# Substitutions in a nanobody against a Flavobacterium DUF86 domain-containing protein

Target, a DUF86 domain-containing protein from Flavobacterium: MAKSFAHCKAIGVKENYDFAETEAYDALIIKLTRNSDVFFQQIVKGYFKLKGEDHLFFIDRLNLLEKIGVIDSADALMELKSFRNQAVHEYSAVAFQELYEEAVQLTPFFQKTVSDFTNYLKREGAL

Starting nanobody, numbered sequentially along the chain: EVQLVESGGGQVETGGSLRLSCQASGSILSFKWMAWFRQRPGKEREFVATILRAGGFTTYGSSVKGRFTISRDNAKSTVYLQMNSLKPEDTAVYYCYAFKPGGKSWGQGTQVTVSS

Structure prediction before any mutation:
């Protein structure tokens, strides 16, 4: 993911993208979607299962993690989840290119969130 | 639609500080993020800093990280760029940018000149 992100940053924000630029952004979106699914479905969900709280709704899990200071923003992670859902169901090329800008903006936030949560799990002895 | 007006540019000596302001004609909470870009003489426009609507998360270009700070005041519909430890290579036209699906807005730019 880090290489794809660096490549897309070098391309930047444009009105039109050529084939190679489109391929680079598509790769970033796929990697961001894949990695966020692993984070939400395996890491976060697994943590709450170990805590005996696997009955919580997704948003409640994120709000709790924010409240205890483990993640920066539950709302921003909900934006990432919405981004993932849009990337799967996108209906037009113009709207899909707007996802390019979102992917670039969300990637650093997601990377920091994963790092922060991983460090928290290490302190708790769960890793 | 939403208009962005930058201010606070000017001339400053190396090592000095400036604060840029970007006033929006409507609520900045309608945008998913706001950002600063700059165009140095003879160069392409380049990324400087971003602030996300959700969580207020900030990201910086490598050449400005640690020296520049992006912030916002939602009540005033204003985004700021605090520029410290300025260098001659920071001389550029600085542009405010706001993004939402179906709507991108650019400011007209404000000149920053850093003299030796």
């Amino acid at each position: 993911m880090a290489k794809s992100f660096a490549h897309c940053k070098a391309i930047g924000v444009k009105e039109n993208y050529d084939f190679a630029e489109t391929e680079a952004y598509d790769a970033l979106i796929i990697k961001l979607t894949r990695n966020s699914d692993v984070f939400f479905q395996q890491i976060v969900k697994g943590y709450f299962k170990l805590k005996g709280e696997d009955h919580l709704f997704f948003i409640d899990r994120l709000n709790l993690l924010e409240k205890i200071g483990v993640i920066d923003s539950a709302d921003a992670l909900m934006e990432l989840k919405s981004f993932r859902n849009q990337a799967v169901h996108e209906y037009s090329a113009v709207a899909f290119q707007e996802l390019y800008e979102e992917a670039v903006q969300l990637t650093p936030f997601f990377q920091k969130t994963v790092s922060d949560f991983t460090n928290y799990l290490k302190r708790e002895g769960a890793l | 639609e939403v208009q962005l007006v930058e201010s606070g540019g000017g001339q400053v000596e190396t090592g000095g500080s400036l604060r840029l302001s970007c006033q929006a004609s409507g609520s900045i909470l309608s945008f998913k993020w706001m950002a600063w870009f700059r165009q140095r003489p003879g160069k392409e426009r380049e990324f400087v800093a971003t602030i996300l609507r959700a969580g207020g998360f900030t990201t910086y270009g490598s050449s400005v990280k640690g020296r520049f700070t992006i912030s916002r005041d939602n009540a005033k519909s204003t985004v700021y760029l605090q520029m410290n430890s300025l260098k001659p290579e920071d001389t550029a036209v600085y542009y405010c940018y706001a993004f939402k699906p179906g709507g991108k807005s650019w400011g007209q730019g404000t000149q920053v000149t850093v003299s030796s």

All structures and binding outcomes here were predicted in silico by a model, not measured.

## 1. L52->T

L52->T, in CDR2, gave a far poorer predicted binder than the starting nanobody, which remained the current lead. The leucine had only grazed target Q105 and F109, yet the mutant could not be placed reliably on the target. Threonine is shorter and more polar, so a hydrophobic side chain may have mattered more here than those light contacts suggested.

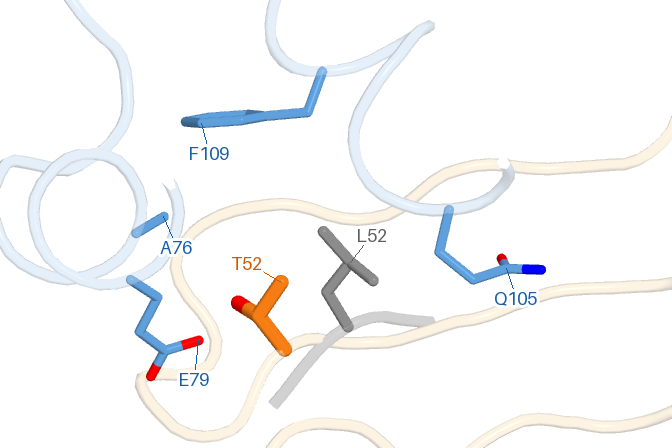
L52->T near target A76, E79, Q105 and F109, with the old side chain in gray, the new one in orange and target residues in blue. Only one of the repeated predictions is pictured each time, with dashes for its possible hydrogen bonds; the text counts only contacts that most of the models share.

## 2. K32->L

The CDR1 substitution K32->L was computed to be strongly unfavorable and was dropped. The lysine had lain against target E102 and formed a salt bridge with it, whereas the mutant had no dependable binding mode. Leucine offers a greasy surface but no charge, which pointed to the ion pair as the likely loss.

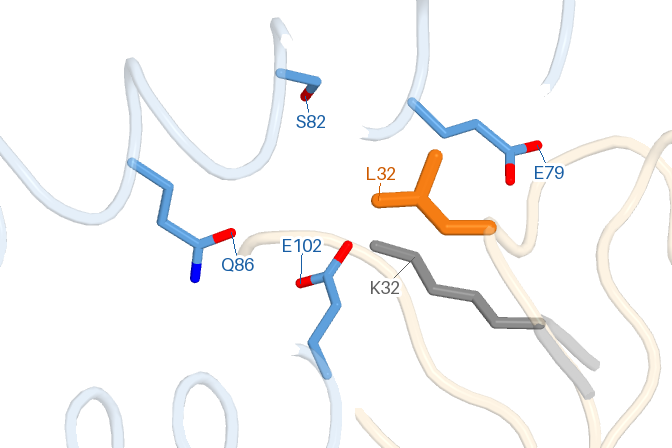
K32->L beside target E79, S82, Q86 and E102.

## 3. A54->H

With A54->H in CDR2, the nanobody underperformed the current lead in silico, and alanine was kept. Its methyl group had rested against D75 and A76 on a target helix. The mutant's position was uncertain, but an imidazole ring may have been too large or too polar for that spot.

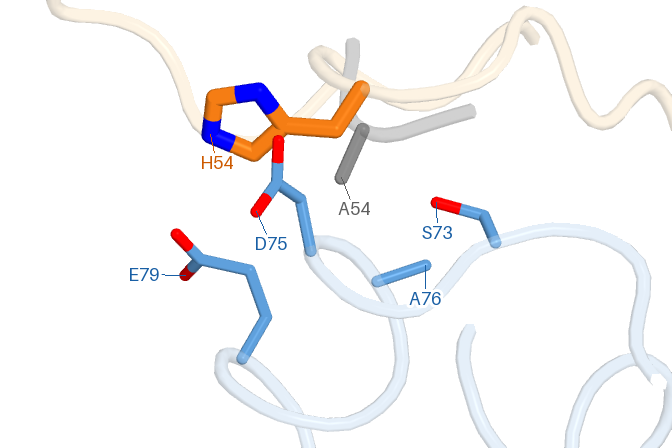
A54->H with target S73, D75, A76 and E79.

## 4. K100->R

K100->R, in CDR3, was predicted to be severely damaging and was not adopted. The lysine had made only marginal contact with target E98, and the arginine mutant yielded no trustworthy complex. Both side chains are positively charged, and the contacts did not explain so large a setback.

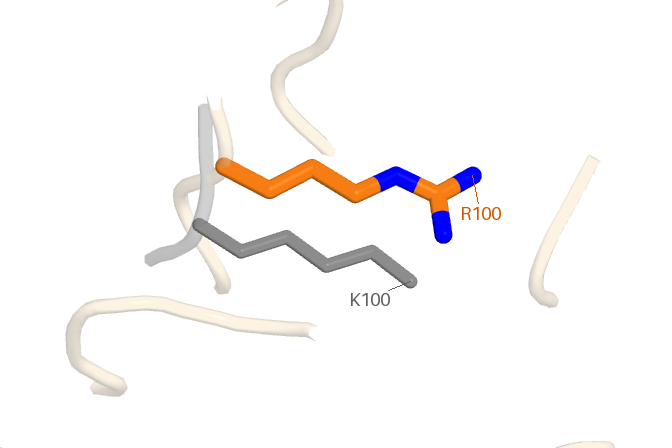
K100->R, with no target residue near enough to be drawn.

## 5. F57->Y

The CDR2 mutant F57->Y was a much poorer predicted binder, so the current lead stood. Phenylalanine had nestled against target P108, F109 and K112, while the tyrosine version could not be positioned with confidence. The two differ only by a hydroxyl group, which may have been costly to fit or to strip of water against this largely nonpolar patch.

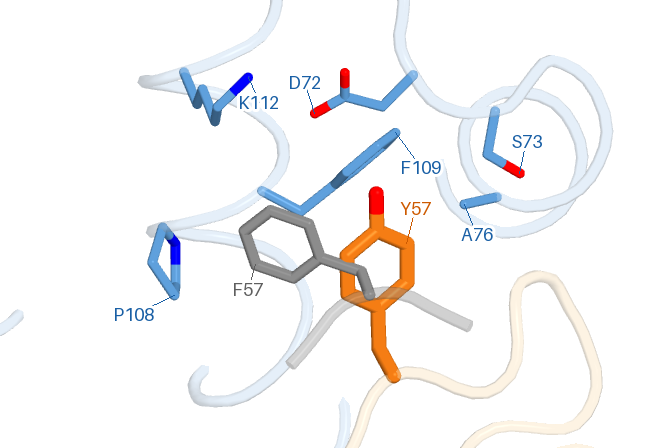
F57->Y among target D72, S73, A76, P108, F109 and K112.

## 6. Y97->K

Y97->K, in CDR3, was computed to be unfavorable and was set aside. The tyrosine had formed a hydrogen bond with target E101. Lysine could in principle pair with that glutamate, but no reliable arrangement emerged. Perhaps the rigid ring held its hydrogen-bond donor in place in a way that a flexible chain could not.

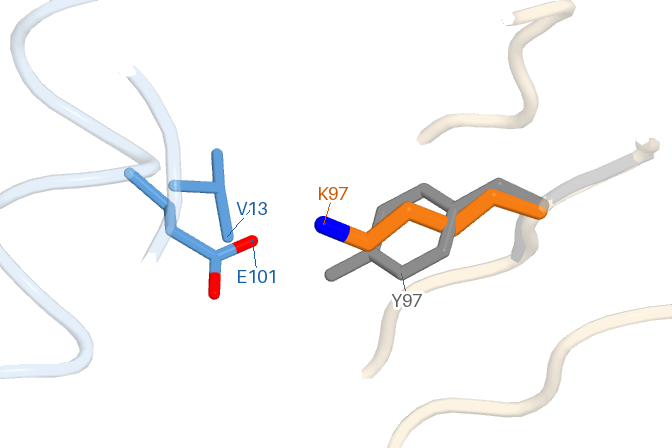
Y97->K laid onto the current lead's pose, with target V13 and E101.

## 7. W33->N

In CDR1, W33->N underperformed by a wide margin in silico and was discarded. The tryptophan had spread across target E101, E102 and Q105, whereas the mutant's placement was unresolved. Even polar side chains have carbon stems on which a ring can rest, and the small amide of asparagine probably offered them too little surface.

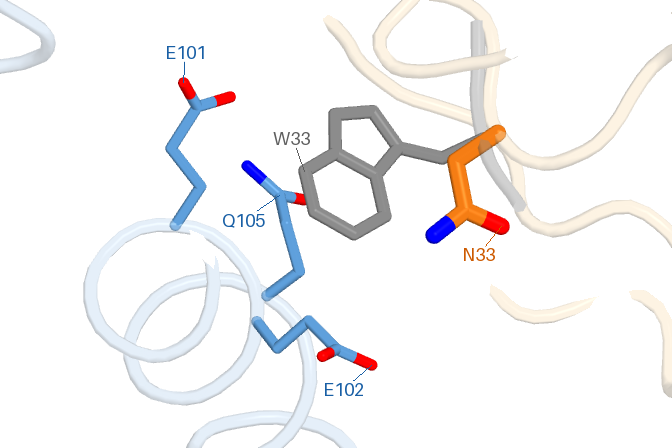
W33->N superimposed on the current lead's pose, with target E101, E102 and Q105.

## 8. A54->Y

A54->Y, in CDR2, was predicted to be highly damaging and went no further. Alanine's close fit against target D75 and A76 gave way to a complex too uncertain to interpret. Together with the histidine result, this suggested that the site had little room for a ring.

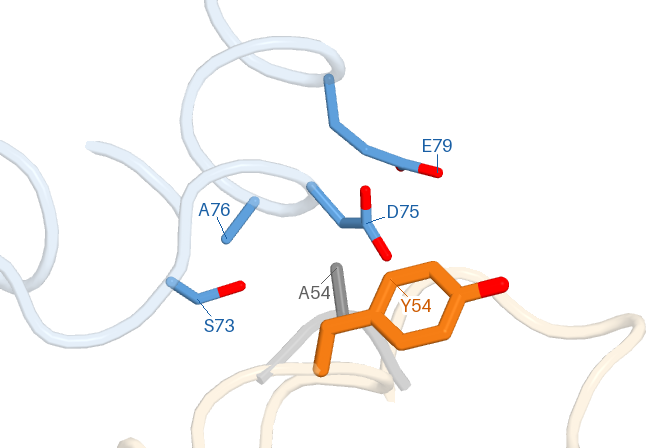
A54->Y beside target S73, D75, A76 and E79.

## 9. P101->F

The CDR3 substitution P101->F was predicted to be tolerated, with no clear gain, so the current lead kept its proline. That residue had only brushed target E98, whereas phenylalanine settled against target Q86, E98, L99 and E102. The extra contact may have been offset by the cost of covering charged groups or of losing proline's restraint on the loop.

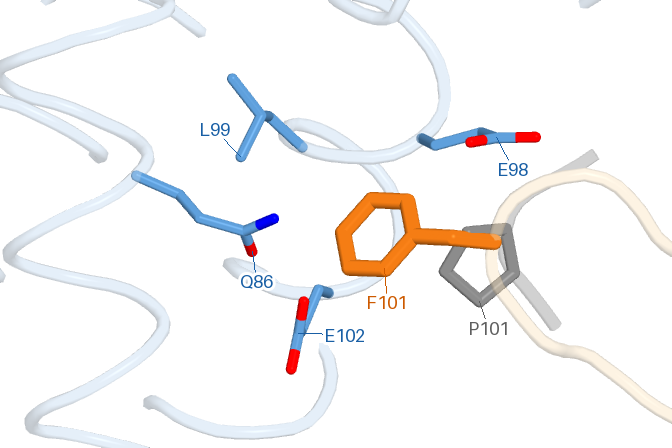
P101->F with target Q86, E98, L99 and E102.

## 10. K104->R

K104->R, also in CDR3, was computed to be roughly neutral and was not carried forward. Lysine and arginine each formed a salt bridge with target E101. The position appeared to depend on a positive charge at the end of a long side chain, with little preference between the two.

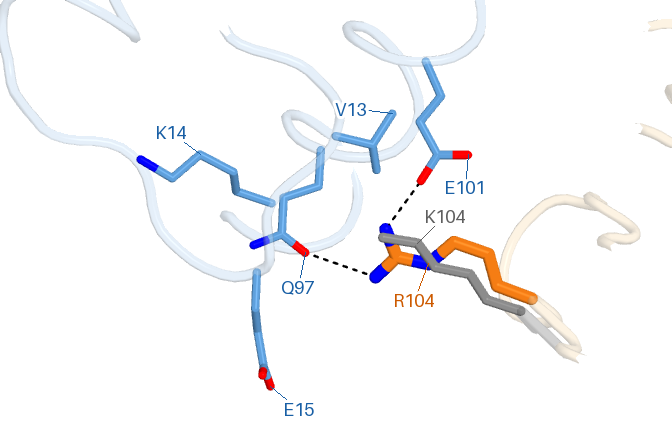
K104->R near target V13, K14, E15, Q97 and E101.

## 11. Y97->R

Y97->R made the nanobody a poorer predicted binder, and the CDR3 tyrosine stayed. Where tyrosine had hydrogen-bonded to target E101, no contact could be assigned confidently to arginine. Both basic replacements had now fallen short, suggesting that an opposite charge could not make up for tyrosine's shape.

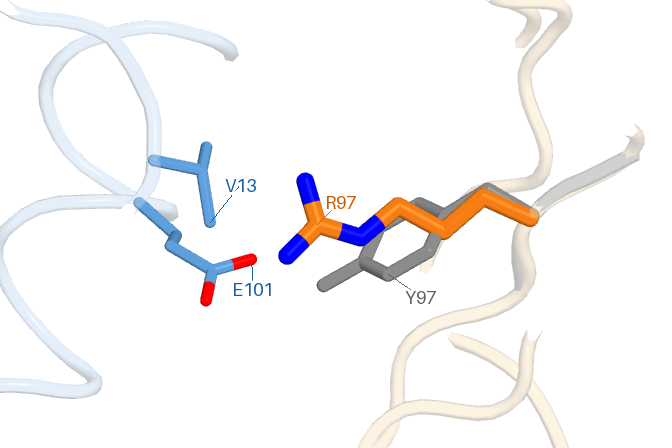
Y97->R overlaid on the current lead's pose, with target V13 and E101.

## 12. K32->H

The CDR1 mutant K32->H greatly underperformed in silico and was rejected. It removed the lysine that had paired with target E102 and left the binding mode in doubt. Histidine is shorter and mostly uncharged at neutral pH, so, like leucine, it probably could not sustain the salt bridge.

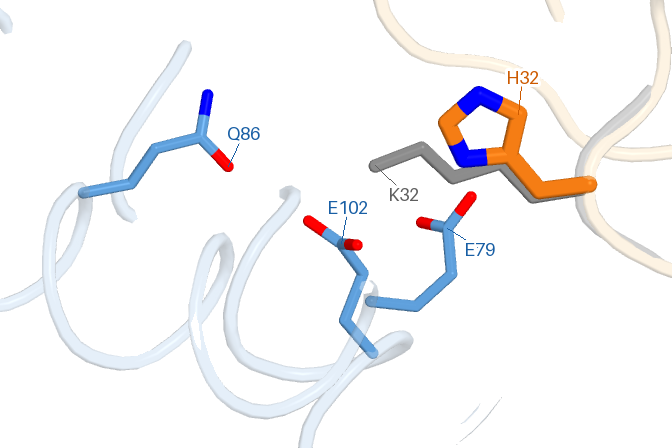
K32->H laid onto the current lead's pose, with target E79, Q86 and E102.

## 13. F57->G

F57->G, in CDR2, was computed to be very unfavorable, leaving the current lead unchanged. Glycine took away the ring that had covered target P108, F109 and K112, and no convincing complex was modelled. Since both removing the ring and adding a hydroxyl were costly, this patch seemed to prefer a large, wholly nonpolar partner.

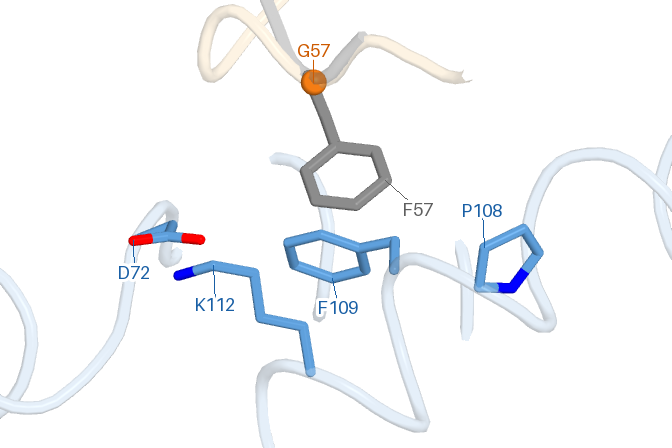
F57->G superimposed on the current lead's pose, with target D72, P108, F109 and K112.

## 14. L52->S

L52->S produced a far poorer predicted binder and was not retained. The CDR2 leucine had lightly touched target Q105 and F109, while the serine mutant had no well-defined placement. This echoed the threonine result: small polar residues may have failed to fill the space or to support the loop's shape, although the contacts alone did not settle the cause.

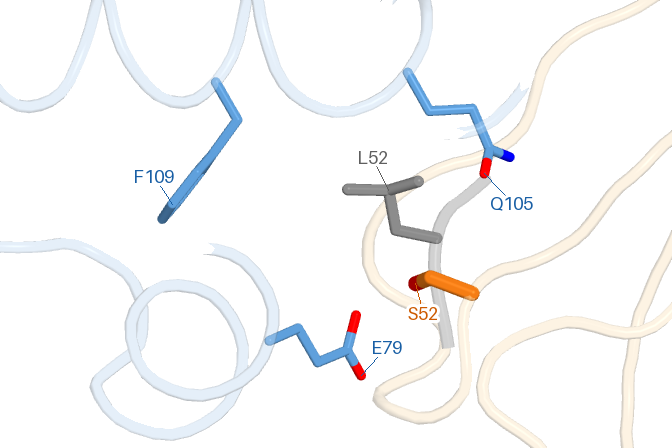
L52->S near target E79, Q105 and F109.

## 15. A54->S

A54->S, in CDR2, was predicted to be damaging, and alanine again stayed. Serine lay against target D75 and A76 just as alanine had, and binder L52 even gained packing against target F109. The contacts therefore did not account for the decline. One possibility was that the hydroxyl became partly buried without a good hydrogen-bond partner.

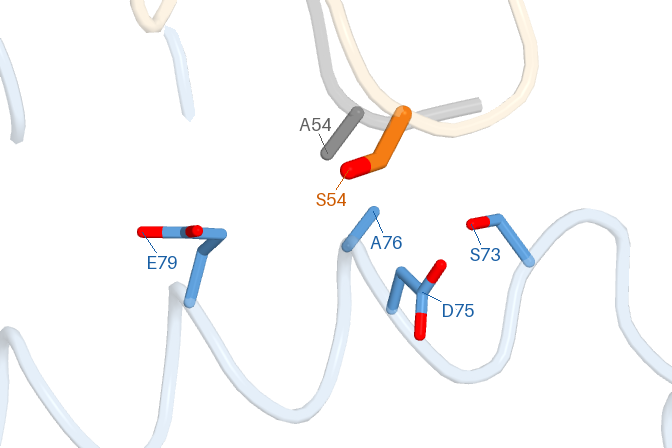
A54->S alongside target S73, D75, A76 and E79.

## 16. K104->Y

With K104->Y in CDR3, the mutant underperformed sharply in silico and was dropped. Tyrosine could not reproduce lysine's salt bridge with target E101, and the nanobody's orientation became uncertain. Because arginine had been tolerated, loss of the positive charge was a likely cause, though the bulky ring may have contributed.

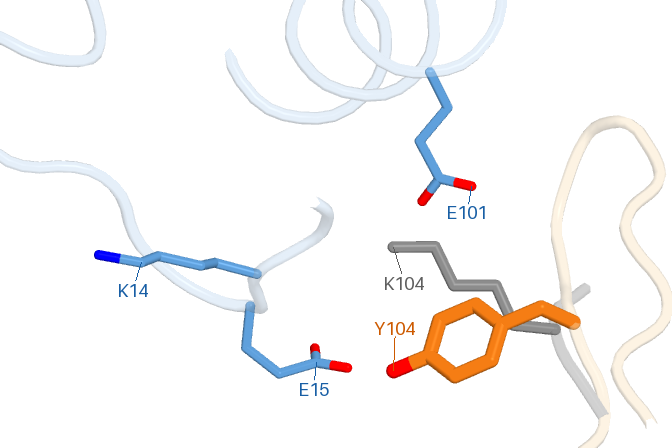
K104->Y overlaid on the current lead's pose, with target K14, E15 and E101.

## 17. G102->R

The CDR3 substitution G102->R was predicted to be advantageous, and this mutant became the current lead. Glycine had made a backbone hydrogen bond to target E98, and arginine preserved it, so that bond did not explain the gain. A positive side chain may have complemented the acidic surface nearby, or replacing glycine may have steadied the loop.

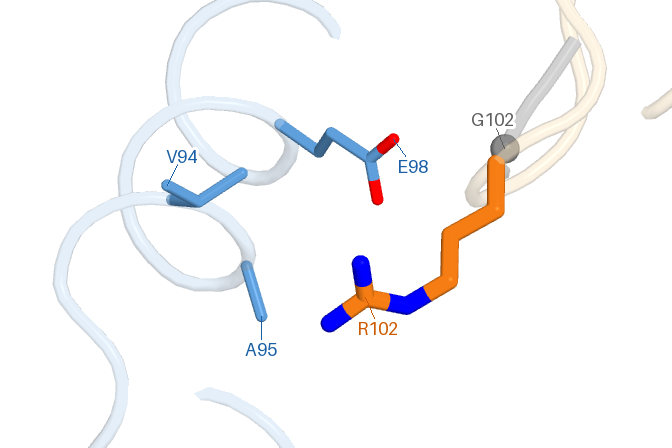
G102->R beside target V94, A95 and E98.

## 18. W33->F

Adding W33->F in CDR1 gave a better predicted binder than G102->R alone, and the double mutant took over as the current lead. Phenylalanine kept tryptophan's packing against target E101 and Q105 but no longer covered E102.

The neighbors shifted too. Relative to the single mutant, binder K32 gained a salt bridge with target E79 and packing against E102, and binder L52 closed in on target Q105, while binder F99 lost its packing against target E102. Read alongside the asparagine result, this suggested that an aromatic face was useful and that a smaller ring let the surrounding residues settle better.

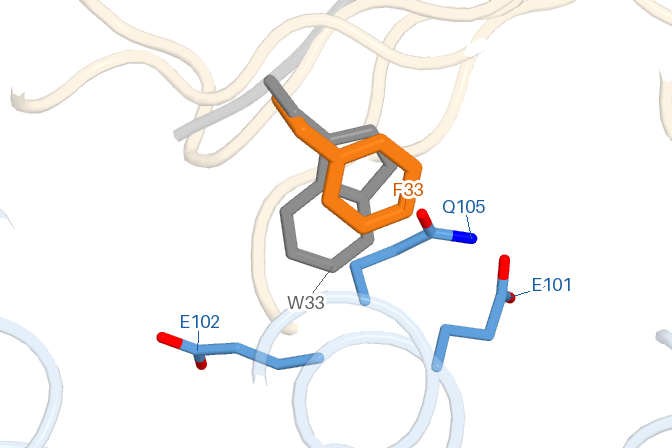
W33->F with target E101, E102 and Q105.

## The final design and what the target favored

The best design overall was W33->F/G102->R. It was a far better predicted binder than the starting nanobody, and its interface was modelled with moderate confidence.

Final sequence: EVQLVESGGGQVETGGSLRLSCQASGSILSFKFMAWFRQRPGKEREFVATILRAGGFTTYGSSVKGRFTISRDNAKSTVYLQMNSLKPEDTAVYYCYAFKPRGKSWGQGTQVTVSS

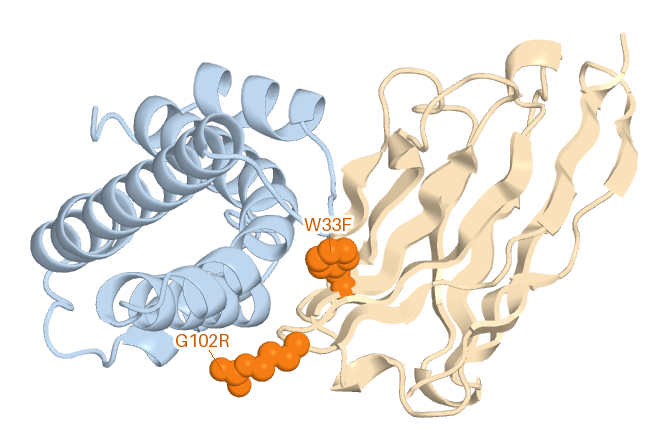
The whole final complex, with the target in pale blue, the nanobody in pale orange and the W33->F/G102->R side chains as orange spheres.

The predictions favored long, positively charged side chains at particular points facing this acidic, mostly helical site. Binder K32 formed salt bridges with target E79 and E102, and binder K104 with target E101, where arginine served about equally well. Binder R102 lay against target E98 while keeping its backbone hydrogen bond. Binder R53 also paired with target E79, though it was never varied.

For packing, the predictions favored nonpolar side chains of closely matched size. Phenylalanine did best at binder position 33, against target E101 and Q105, and at position 57, against target P108, F109 and K112. Leucine suited binder position 52, beside target Q105 and F109, and alanine suited position 54, against target D75, A76 and E79. Tyrosine was preferred at binder position 97, where it hydrogen-bonded to target E101. Binder T50, T59 and F99 contacted target Q105, P108 and E101, respectively, but their preferences went untested.

The binder changes to avoid, according to the predictions, were removing the charge at 32 or 104, putting small polar residues at 33 or 52, adding bulk or polarity at 54, and deleting or hydroxylating the ring at 57. Basic residues were not favored everywhere, since both underperformed at 97 and arginine could not stand in for lysine at 100. The computed gains came from substitutions that changed a side chain while preserving its backbone hydrogen bond or its aromatic character.